# Nanobody variants against a SnoaL-like domain-containing protein

The target was a bacterial SnoaL-like domain-containing protein: MLKQLTQDYIKAFGTKDINAISNMLCTDFTLCDPEIKKNAVNGIQGKEACLKAMQGIFDGCKALNFKARNIFVCENTTLIEFSLQIDSVLLEGVDIIEWEKSNETFLMKELRAYLDMPKG

The starting nanobody, numbered sequentially along its chain, was: QLQLQESGPGLVKPSETLSLTCTVSGGYVSAWFTYWGWIRQPPGKGLEWIGHIDELGNTKYNPSLENRVTISVDTSKNQFSLKLSSVTAADTAVYYCARGFKIGSRYDHRGQGTLVTVSS

Structure prediction before any mutation:
Amino acid sequence: MLKQLTQDYIKAFGTKDINAISNMLCTDFTLCDPEIKKNAVNGIQGKEACLKAMQGIFDGCKALNFKARNIFVCENTTLIEFSLQIDSVLLEGVDIIEWEKSNETFLMKELRAYLDMPKG
Amino acid sequence: QLQLQESGPGLVKPSETLSLTCTVSGGYVSAWFTYWGWIRQPPGKGLEWIGHIDELGNTKYNPSLENRVTISVDTSKNQFSLKLSSVTAADTAVYYCARGFKIGSRYDHRGQGTLVTVSS
Repeated sequence: MLKQLTQDYIKAFGTKDINAISNMLCTDFTLCDPEIKKNAVNGIQGKEACLKAMQGIFDGCKALNFKARNIFVCENTTLIEFSLQIDSVLLEGVDIIEWEKSNETFLMKELRAYLDMPKG
Repeated sequence: QLQLQESGPGLVKPSETLSLTCTVSGGYVSAWFTYWGWIRQPPGKGLEWIGHIDELGNTKYNPSLENRVTISVDTSKNQFSLKLSSVTAADTAVYYCARGFKIGSRYDHRGQGTLVTVSS
């Protein structure tokens, strides 16, 4: 179940489908970038703020292509080894998604993004 | 499509504070994965990175300027700003605001620039 939900997220993000993403998030969902250093604010808190942050990427580009090289599942955690093309810029890295059970399904509770810096 | 427009005074007296604003349209300053930066080009010299701010308010500055630089964001106006205190003639430059992703100092969008002259 979580592998399919993770694939659904990849598709929703890659097609800029903010409504599909919204339906996948816990109310208290957070977006984190753990590489942000000591003394830095650790992440975006709350579903509405996170959706606005994602919408910011969607509105700020023409072409968006989000692909997974691998998807791993362990208990309520999924990992995406991803590539994300935003116009002429390629981002690669790992997304770690913590899922929370909700009725007969799961919602995303936290996403931690680990970016690999492109080499020029 | 994303557009960045610098605004502010073109003439600043020595010892005063240089203050510039970048207005963002076709995107959001709260965009995920995003750095909003300032760079400058003094006459006859190369580009110099000043600093950037991310969607959480975390800043990073050029160490040679950090004692004099403040970068801030105003999400309600979709703007980010630069203040450079205690200016001298060496701070005369074309100033650009820019958008990049959290992949170092590489920027994929830049405003057209605004000349700021420091003159007594």

All structures and changes in binding described here were computed, not measured.

## Trial 1: G104Y

G104Y yielded a binder predicted to grip the target about as firmly as its parent, the starting design. Neither could be placed reliably on the target, so no contacts could be assigned to the new CDR3 ring. The parent was retained.

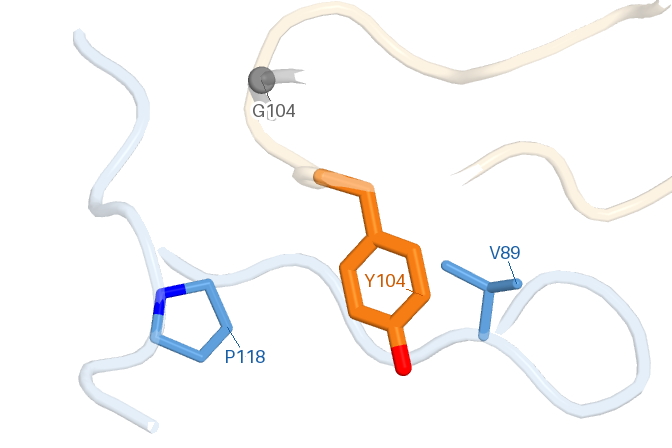
G104Y near target V89 and P118, with the old binder laid onto the new pose (old side chain gray, new orange, target residues blue). Dashes in these pictures mark polar contacts in a single prediction; the text follows the consensus of the predictions, so the two can differ.

## Trial 2: F101R and K102E

Comparing F101R plus K102E with the parent gave the predicted advantage to the parent. The pair replaced a CDR3 aromatic ring with a charged side chain and reversed the neighboring charge. Without a dependable pose, neither could be singled out, and both were dropped.

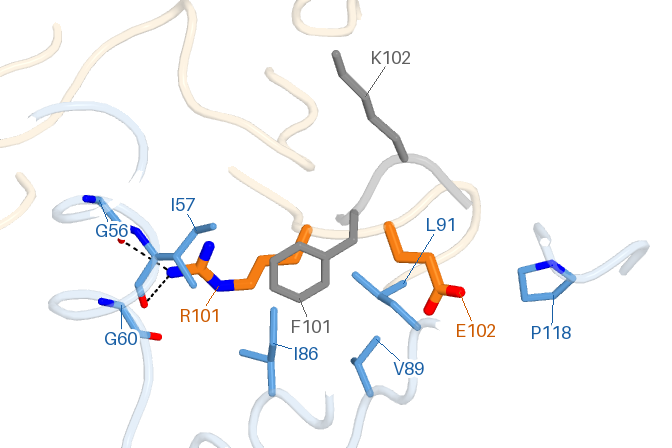
F101R and K102E near target I57, I86, V89 and L91.

## Trial 3: W32S, F101V and I103L

Following W32S, F101V and I103L, predicted affinity turned out lower. Removing aromatic rings from CDR1 and CDR3 may have cost hydrophobic packing, but no trustworthy contacts were available to show this. The parent stayed.

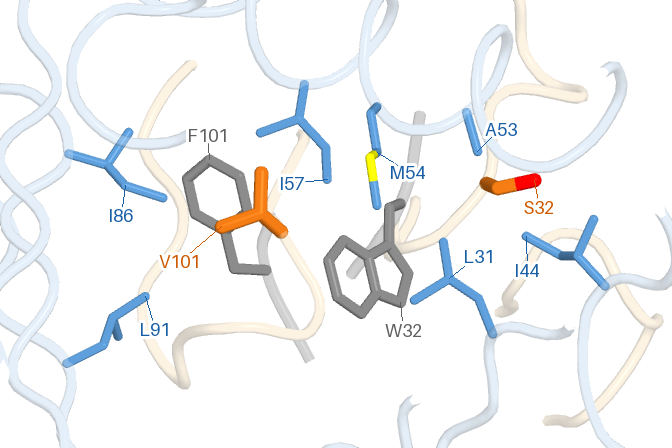
W32S and F101V near target L31, I57, I86 and L91.

## Trial 4: I103M

I103M amounted to a neutral change in predicted binding and was not kept. Exchanging a branched hydrophobic side chain in CDR3 for a flexible one left the binder's placement unresolved.

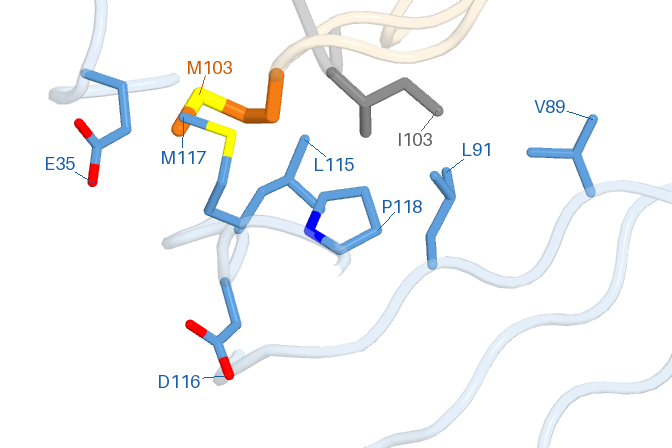
I103M near target L115, M117 and P118.

## Trial 5: F101Y

F101Y produced a binder expected to hold the target about as firmly as the parent. It preserved the ring and added a hydroxyl, but the pose remained too uncertain to interpret. Phenylalanine was retained.

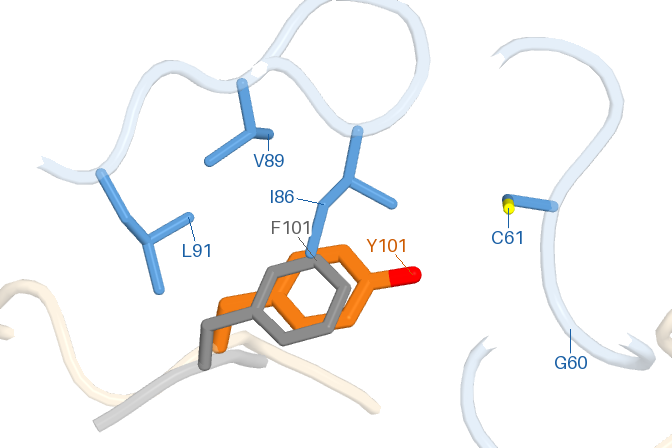
F101Y near target I86, V89 and L91.

## Trial 6: I103Y

Between I103Y and the parent, the predicted advantage went to the variant. A well-defined pose emerged, with binder Y103 resting against target L115 and M117. These nonpolar side chains could accommodate a ring, although removing isoleucine may also have mattered. This variant became the parent.

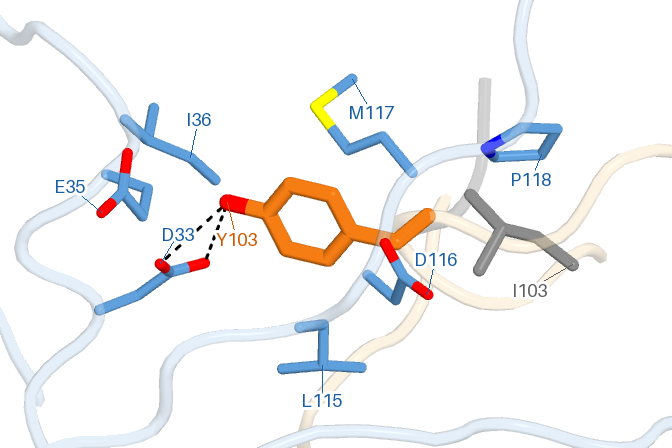
I103Y near target E35, L115 and M117.

## Trial 7: W32Y, Y103L and G104F

After W32Y, Y103L and G104F, computed affinity was far lower. In the parent, binder W32 nestled among target F13, L31, A53, M54, I57 and L111, with a backbone-to-backbone hydrogen bond to A53. Binder Y103 met target L115 and M117, while G104 grazed target L91 and P118. The rejected variant had no reliable pose. A smaller ring at position 32 may have fitted that hydrophobic pocket poorly, but its effect was not isolated.

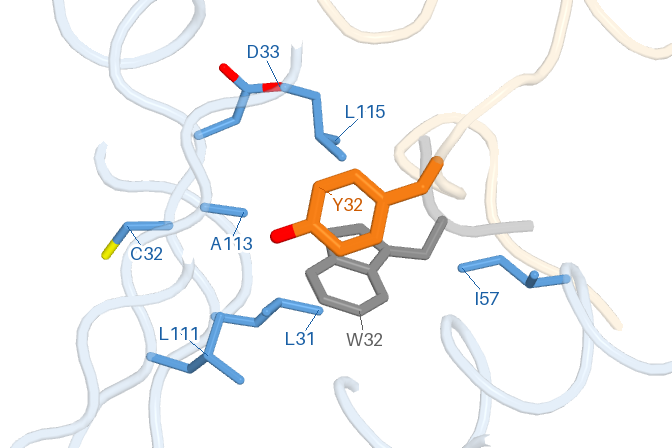
W32Y near target L31, I57 and L111.

## Trial 8: Y28N, L56F, N58G and R99Q

Together, Y28N, L56F, N58G and R99Q were a large predicted setback. Binder Y28 had lain against target G56, and R99 had hydrogen-bonded to the backbone of target G60. In CDR2, L56 had covered target V41, G43 and I44, and N58 had brushed target K38 and V41. The variant could not be positioned with confidence, leaving the cause unclear, and was discarded.

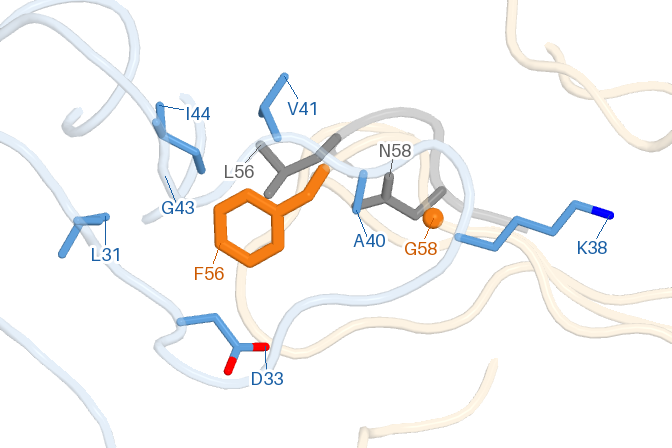
L56F and N58G near target K38, V41, G43 and I44.

## Trial 9: D108W

D108W gave a binder predicted to grip less firmly than the parent. The CDR3 aspartate had packed against target V89, whereas tryptophan left the pose uncertain. The bulky ring may not have fitted despite that hydrophobic neighbor, and aspartate stayed.

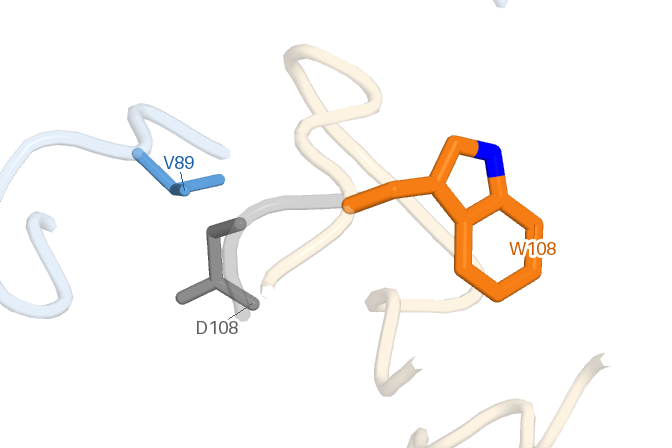
D108W near target V89, with the variant laid onto the parent's pose.

## Trial 10: Y28S, E55Y and G104Y

Set against the parent, Y28S, E55Y and G104Y held the advantage in predicted binding, and all were carried forward. Binder S28 only grazed target G56, where tyrosine had packed, and Y55 took over the glutamate's contact with target I44. Binder Y104 leaned on target V89, replacing glycine's faint contacts with target L91 and P118.

Elsewhere, binder A31 reached target I57, L56 reached target N42, and N58 hydrogen-bonded to the backbone of target V41. Better coverage of nonpolar surface may have helped, although G104Y alone had been neutral in the starting design.

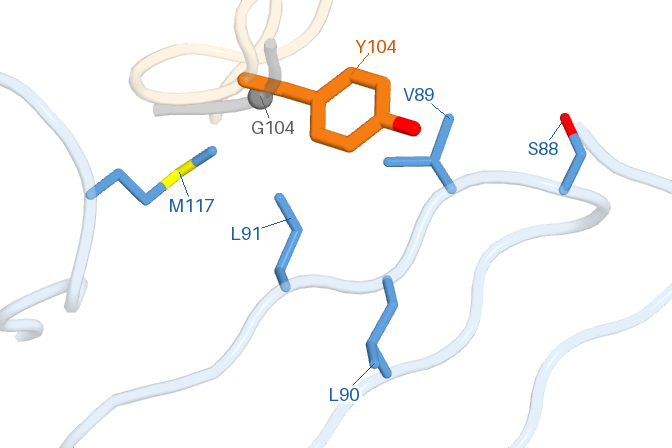
G104Y near target V89, L91 and M117.

## Trial 11: F33V and Y55L

Modelled affinity following F33V and Y55L turned out higher, making this variant the parent. Binder F33 had contacted target A113 and L115, whereas V33 met target D33. Binder L55 kept the contact with target I44 and added A53, both suitable partners for leucine.

Binder W32 gained a hydrogen bond to target D33 and packing with A113 while leaving F13 and M54. Binder S30 picked up target K52, and A31 lost target I57. The benefit may therefore have involved a resettling of CDR1.

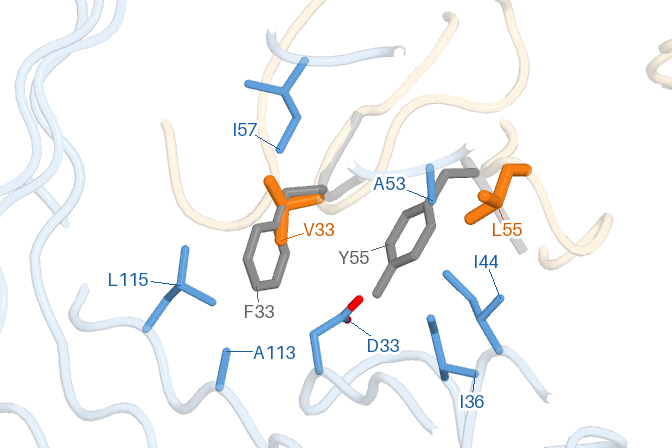
F33V and Y55L near target D33, I44, A53 and L115.

## Trial 12: Y103I

Y103I was a predicted setback, so tyrosine stayed. Binder Y103 had spanned target P34, E35 and L115, but isoleucine reached only L115. Target D33 also lost its hydrogen bond with binder W32 and its packing with binder K102, suggesting that isoleucine disturbed the surrounding interface.

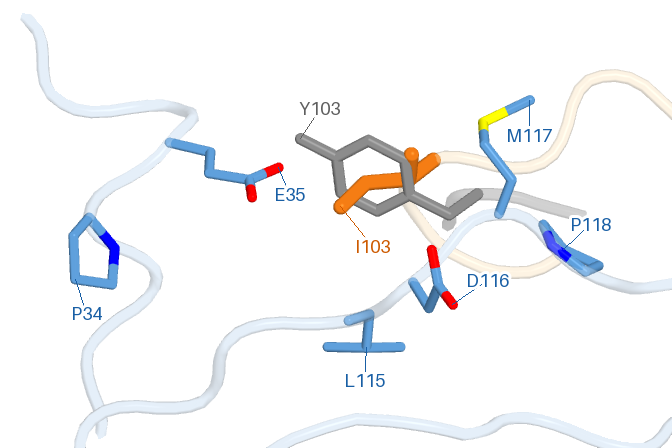
Y103I near target P34, E35 and L115.

## Trial 13: F101R and Y104N

F101R with Y104N yielded a binder expected to grip far less firmly than the parent, and the pair was rejected. Binder F101 had rested on target I86, V89 and L91; arginine lost L91, though it hydrogen-bonded to the backbone of target G60. Binder N104 kept target V89 but lost P118, and binder D108 parted from V89. Placing a charge on this hydrophobic patch was a plausible, unisolated cause.

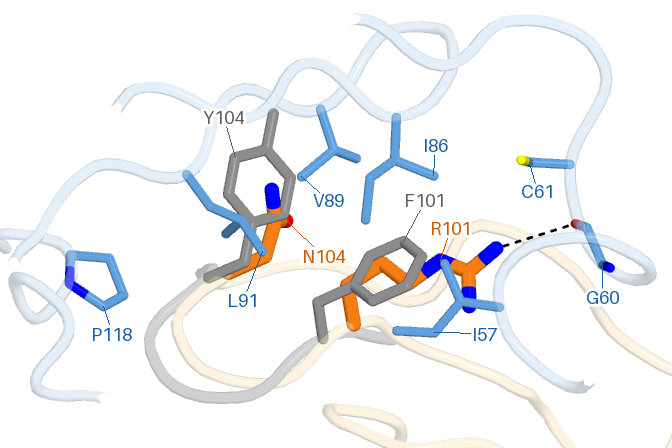
F101R and Y104N near target G60, I86, V89 and L91.

## Trial 14: Y103V and Y104I

Weighing Y103V plus Y104I against the parent, the prediction favored the parent, which was kept. Binder position 103 traded target P34, E35 and L115 for M117 and P118. Position 104 gave up target V89 and P118 without finding a stable partner.

Hydrogen bonds from binder W32 to target D33 and from binder Y35 to target E35 disappeared, as did packing between binder K102 and target D33. Adjacent β-branched residues may have constrained the loop unfavorably.

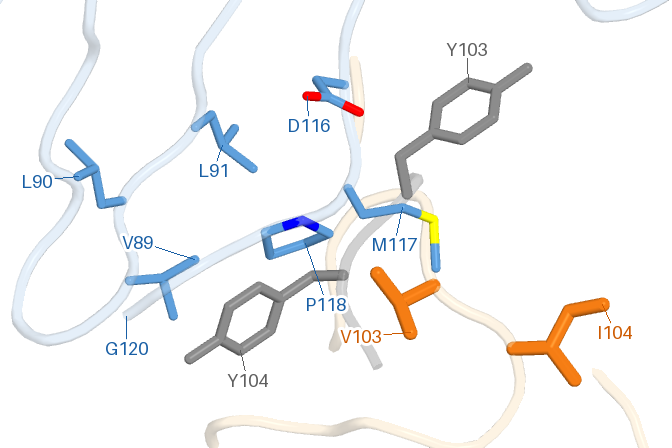
Y103V and Y104I near target V89, M117 and P118.

## Trial 15: S28H, W32L, F101D and K102D

With S28H, W32L, F101D and K102D, predicted affinity fell sharply, and the set was dropped. Binder S28 had scarcely touched target G56, but W32 had occupied the pocket, F101 had covered the hydrophobic patch, and K102 had formed a salt bridge with target D33. No credible pose remained. Lost packing and repulsion between acidic side chains could both have contributed.

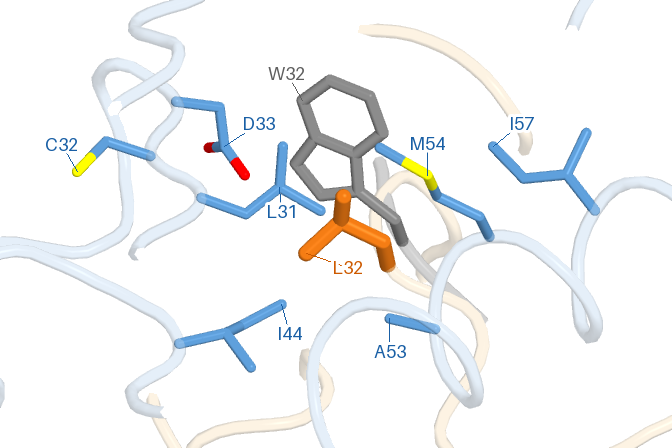
W32L near target L31, A53 and I57, with the variant laid onto the parent's pose.

## Trial 16: W32F

W32F alone was a large setback in computed binding. Phenylalanine kept target L31, A53 and A113 and the backbone bond to A53, but exchanged I57 and L111 for C32, D33 and I44. It could not donate tryptophan's hydrogen bond to target D33.

Binder Y35 also lost its bond to target E35, and new contacts from binder L56 and N58 to target G43 and I36, respectively, did not compensate. Tryptophan was retained, its larger ring system apparently the better fit.

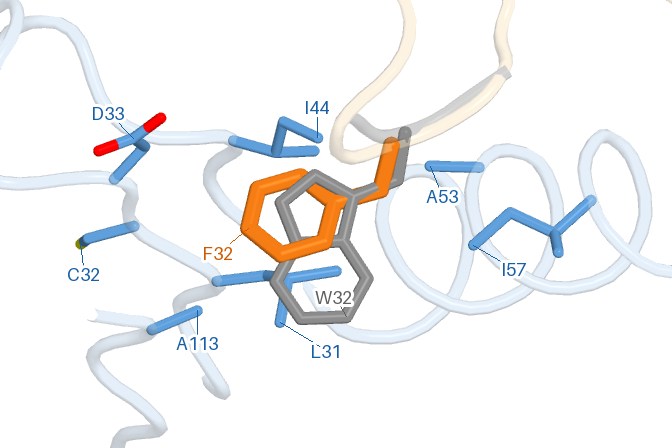
W32F near target L31, D33, A53 and I57.

## Trial 17: W32I, K102L, Y103V and S105L

W32I, K102L, Y103V and S105L produced a binder predicted to hold far less firmly than the parent. They removed the pocket tryptophan, the lysine paired with target D33, the ring against target P34, E35 and L115, and a serine skimming target P118 and G120. The discarded variant lacked a dependable pose. Given the W32F result, losing tryptophan probably contributed.

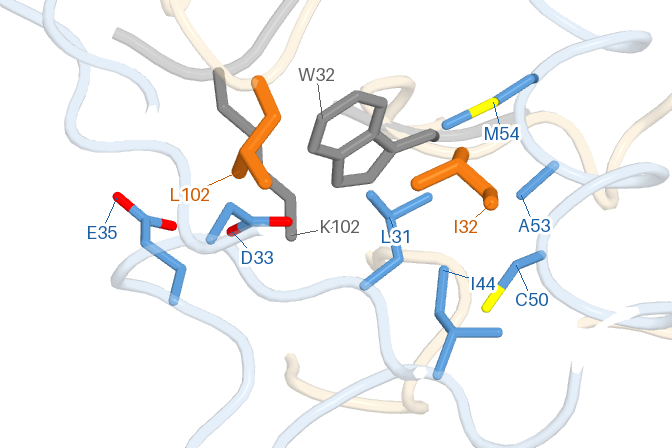
W32I and K102L near target L31, D33 and E35, with the variant laid onto the parent's pose.

## Trial 18: Y103G

Y103G against the parent was roughly a tie in predicted binding, so the parent stayed. Glycine replaced packing against target P34, E35 and L115 with glancing contacts to L91, D116 and P118. Binder W32 gained target C32 but lost L111, A113 and the hydrogen bond to D33, while binder L56 gained target G43.

The contacts did not explain the tie. The tyrosine ring appeared dispensable, perhaps because glycine's flexibility offset its loss.

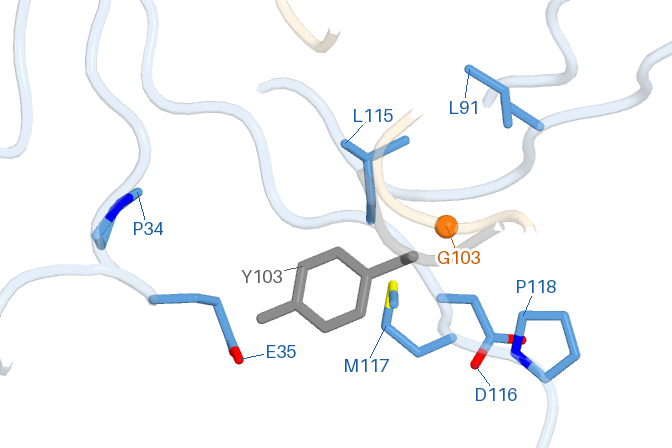
Y103G near target P34, E35, L115 and P118.

## Trial 19: V33L, K102R, Y103G and Y104N

Predicted affinity after V33L, K102R, Y103G and Y104N turned out higher, and the set was adopted. Binder position 33 moved from target D33 to I57, a more natural partner for a hydrophobic residue. Binder R102 preserved the salt bridge with target D33, packed against L115 instead of E35, and hydrogen-bonded to the backbone of A113. Binder G103 only skimmed target L91 and L115 through P118, while N104 kept target V89 but lost P118.

Binder W32 regained target F13 and M54, giving up A113 and its bond to D33. Binder L56 gained target G43, and S30 lost target K52. Arginine's additional hydrogen bonding and the reseated tryptophan may have helped, but no mutation could be credited alone.

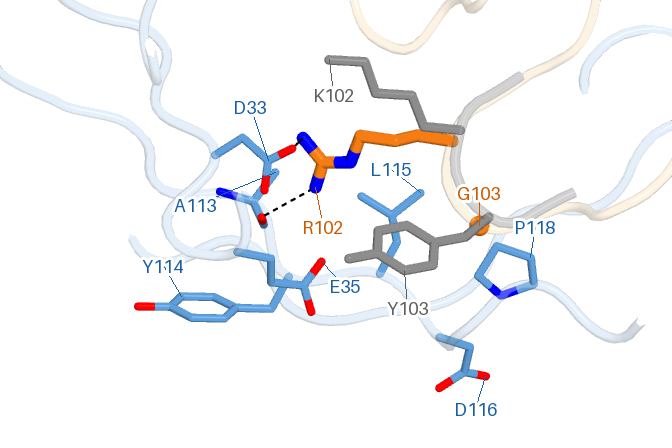
K102R and Y103G near target D33, E35, A113 and L115.

## The resulting design

The variant from trial 19 ranked best overall, with a confidently modelled interface and far better predicted binding than the start. It differed from the start by Y28S, F33L, E55L, K102R, I103G and G104N.

Its sequence was: QLQLQESGPGLVKPSETLSLTCTVSGGSVSAWLTYWGWIRQPPGKGLEWIGHIDLLGNTKYNPSLENRVTISVDTSKNQFSLKLSSVTAADTAVYYCARGFRGNSRYDHRGQGTLVTVSS

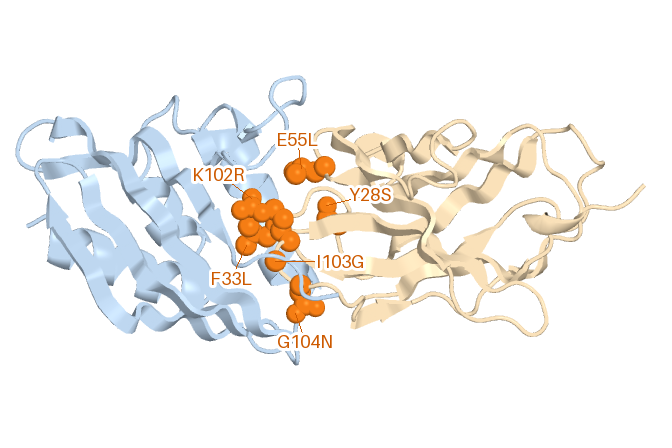
The whole final complex, with the target pale blue, the binder pale orange and side chains that differ from the start as orange spheres.

## What the target favored in a binder

The predictions most clearly favored tryptophan at binder position 32, in the pocket formed by target F13, L31, A53, M54, I57 and L111. They also favored an aromatic residue at 101, over target I86, V89 and L91, and a positive side chain at 102, paired with target D33. The evidence for these two positions came mostly from combined mutations.

Around these anchors, the best design placed binder leucines 33, 55 and 56 against nonpolar surface at target I57, I44 and V41, while binder N58 and R99 hydrogen-bonded to the target backbone. Bulk was optional at binder positions 103 and 104: tyrosine or glycine served at 103, and tyrosine or asparagine at 104, depending on the accompanying mutations.

The predictions argued against replacing binder W32, even with phenylalanine, and against isoleucine at 103 or tryptophan at 108. They also disfavored every combination that put a charge at 101, removed the positive charge at 102, or placed valine or leucine at 103.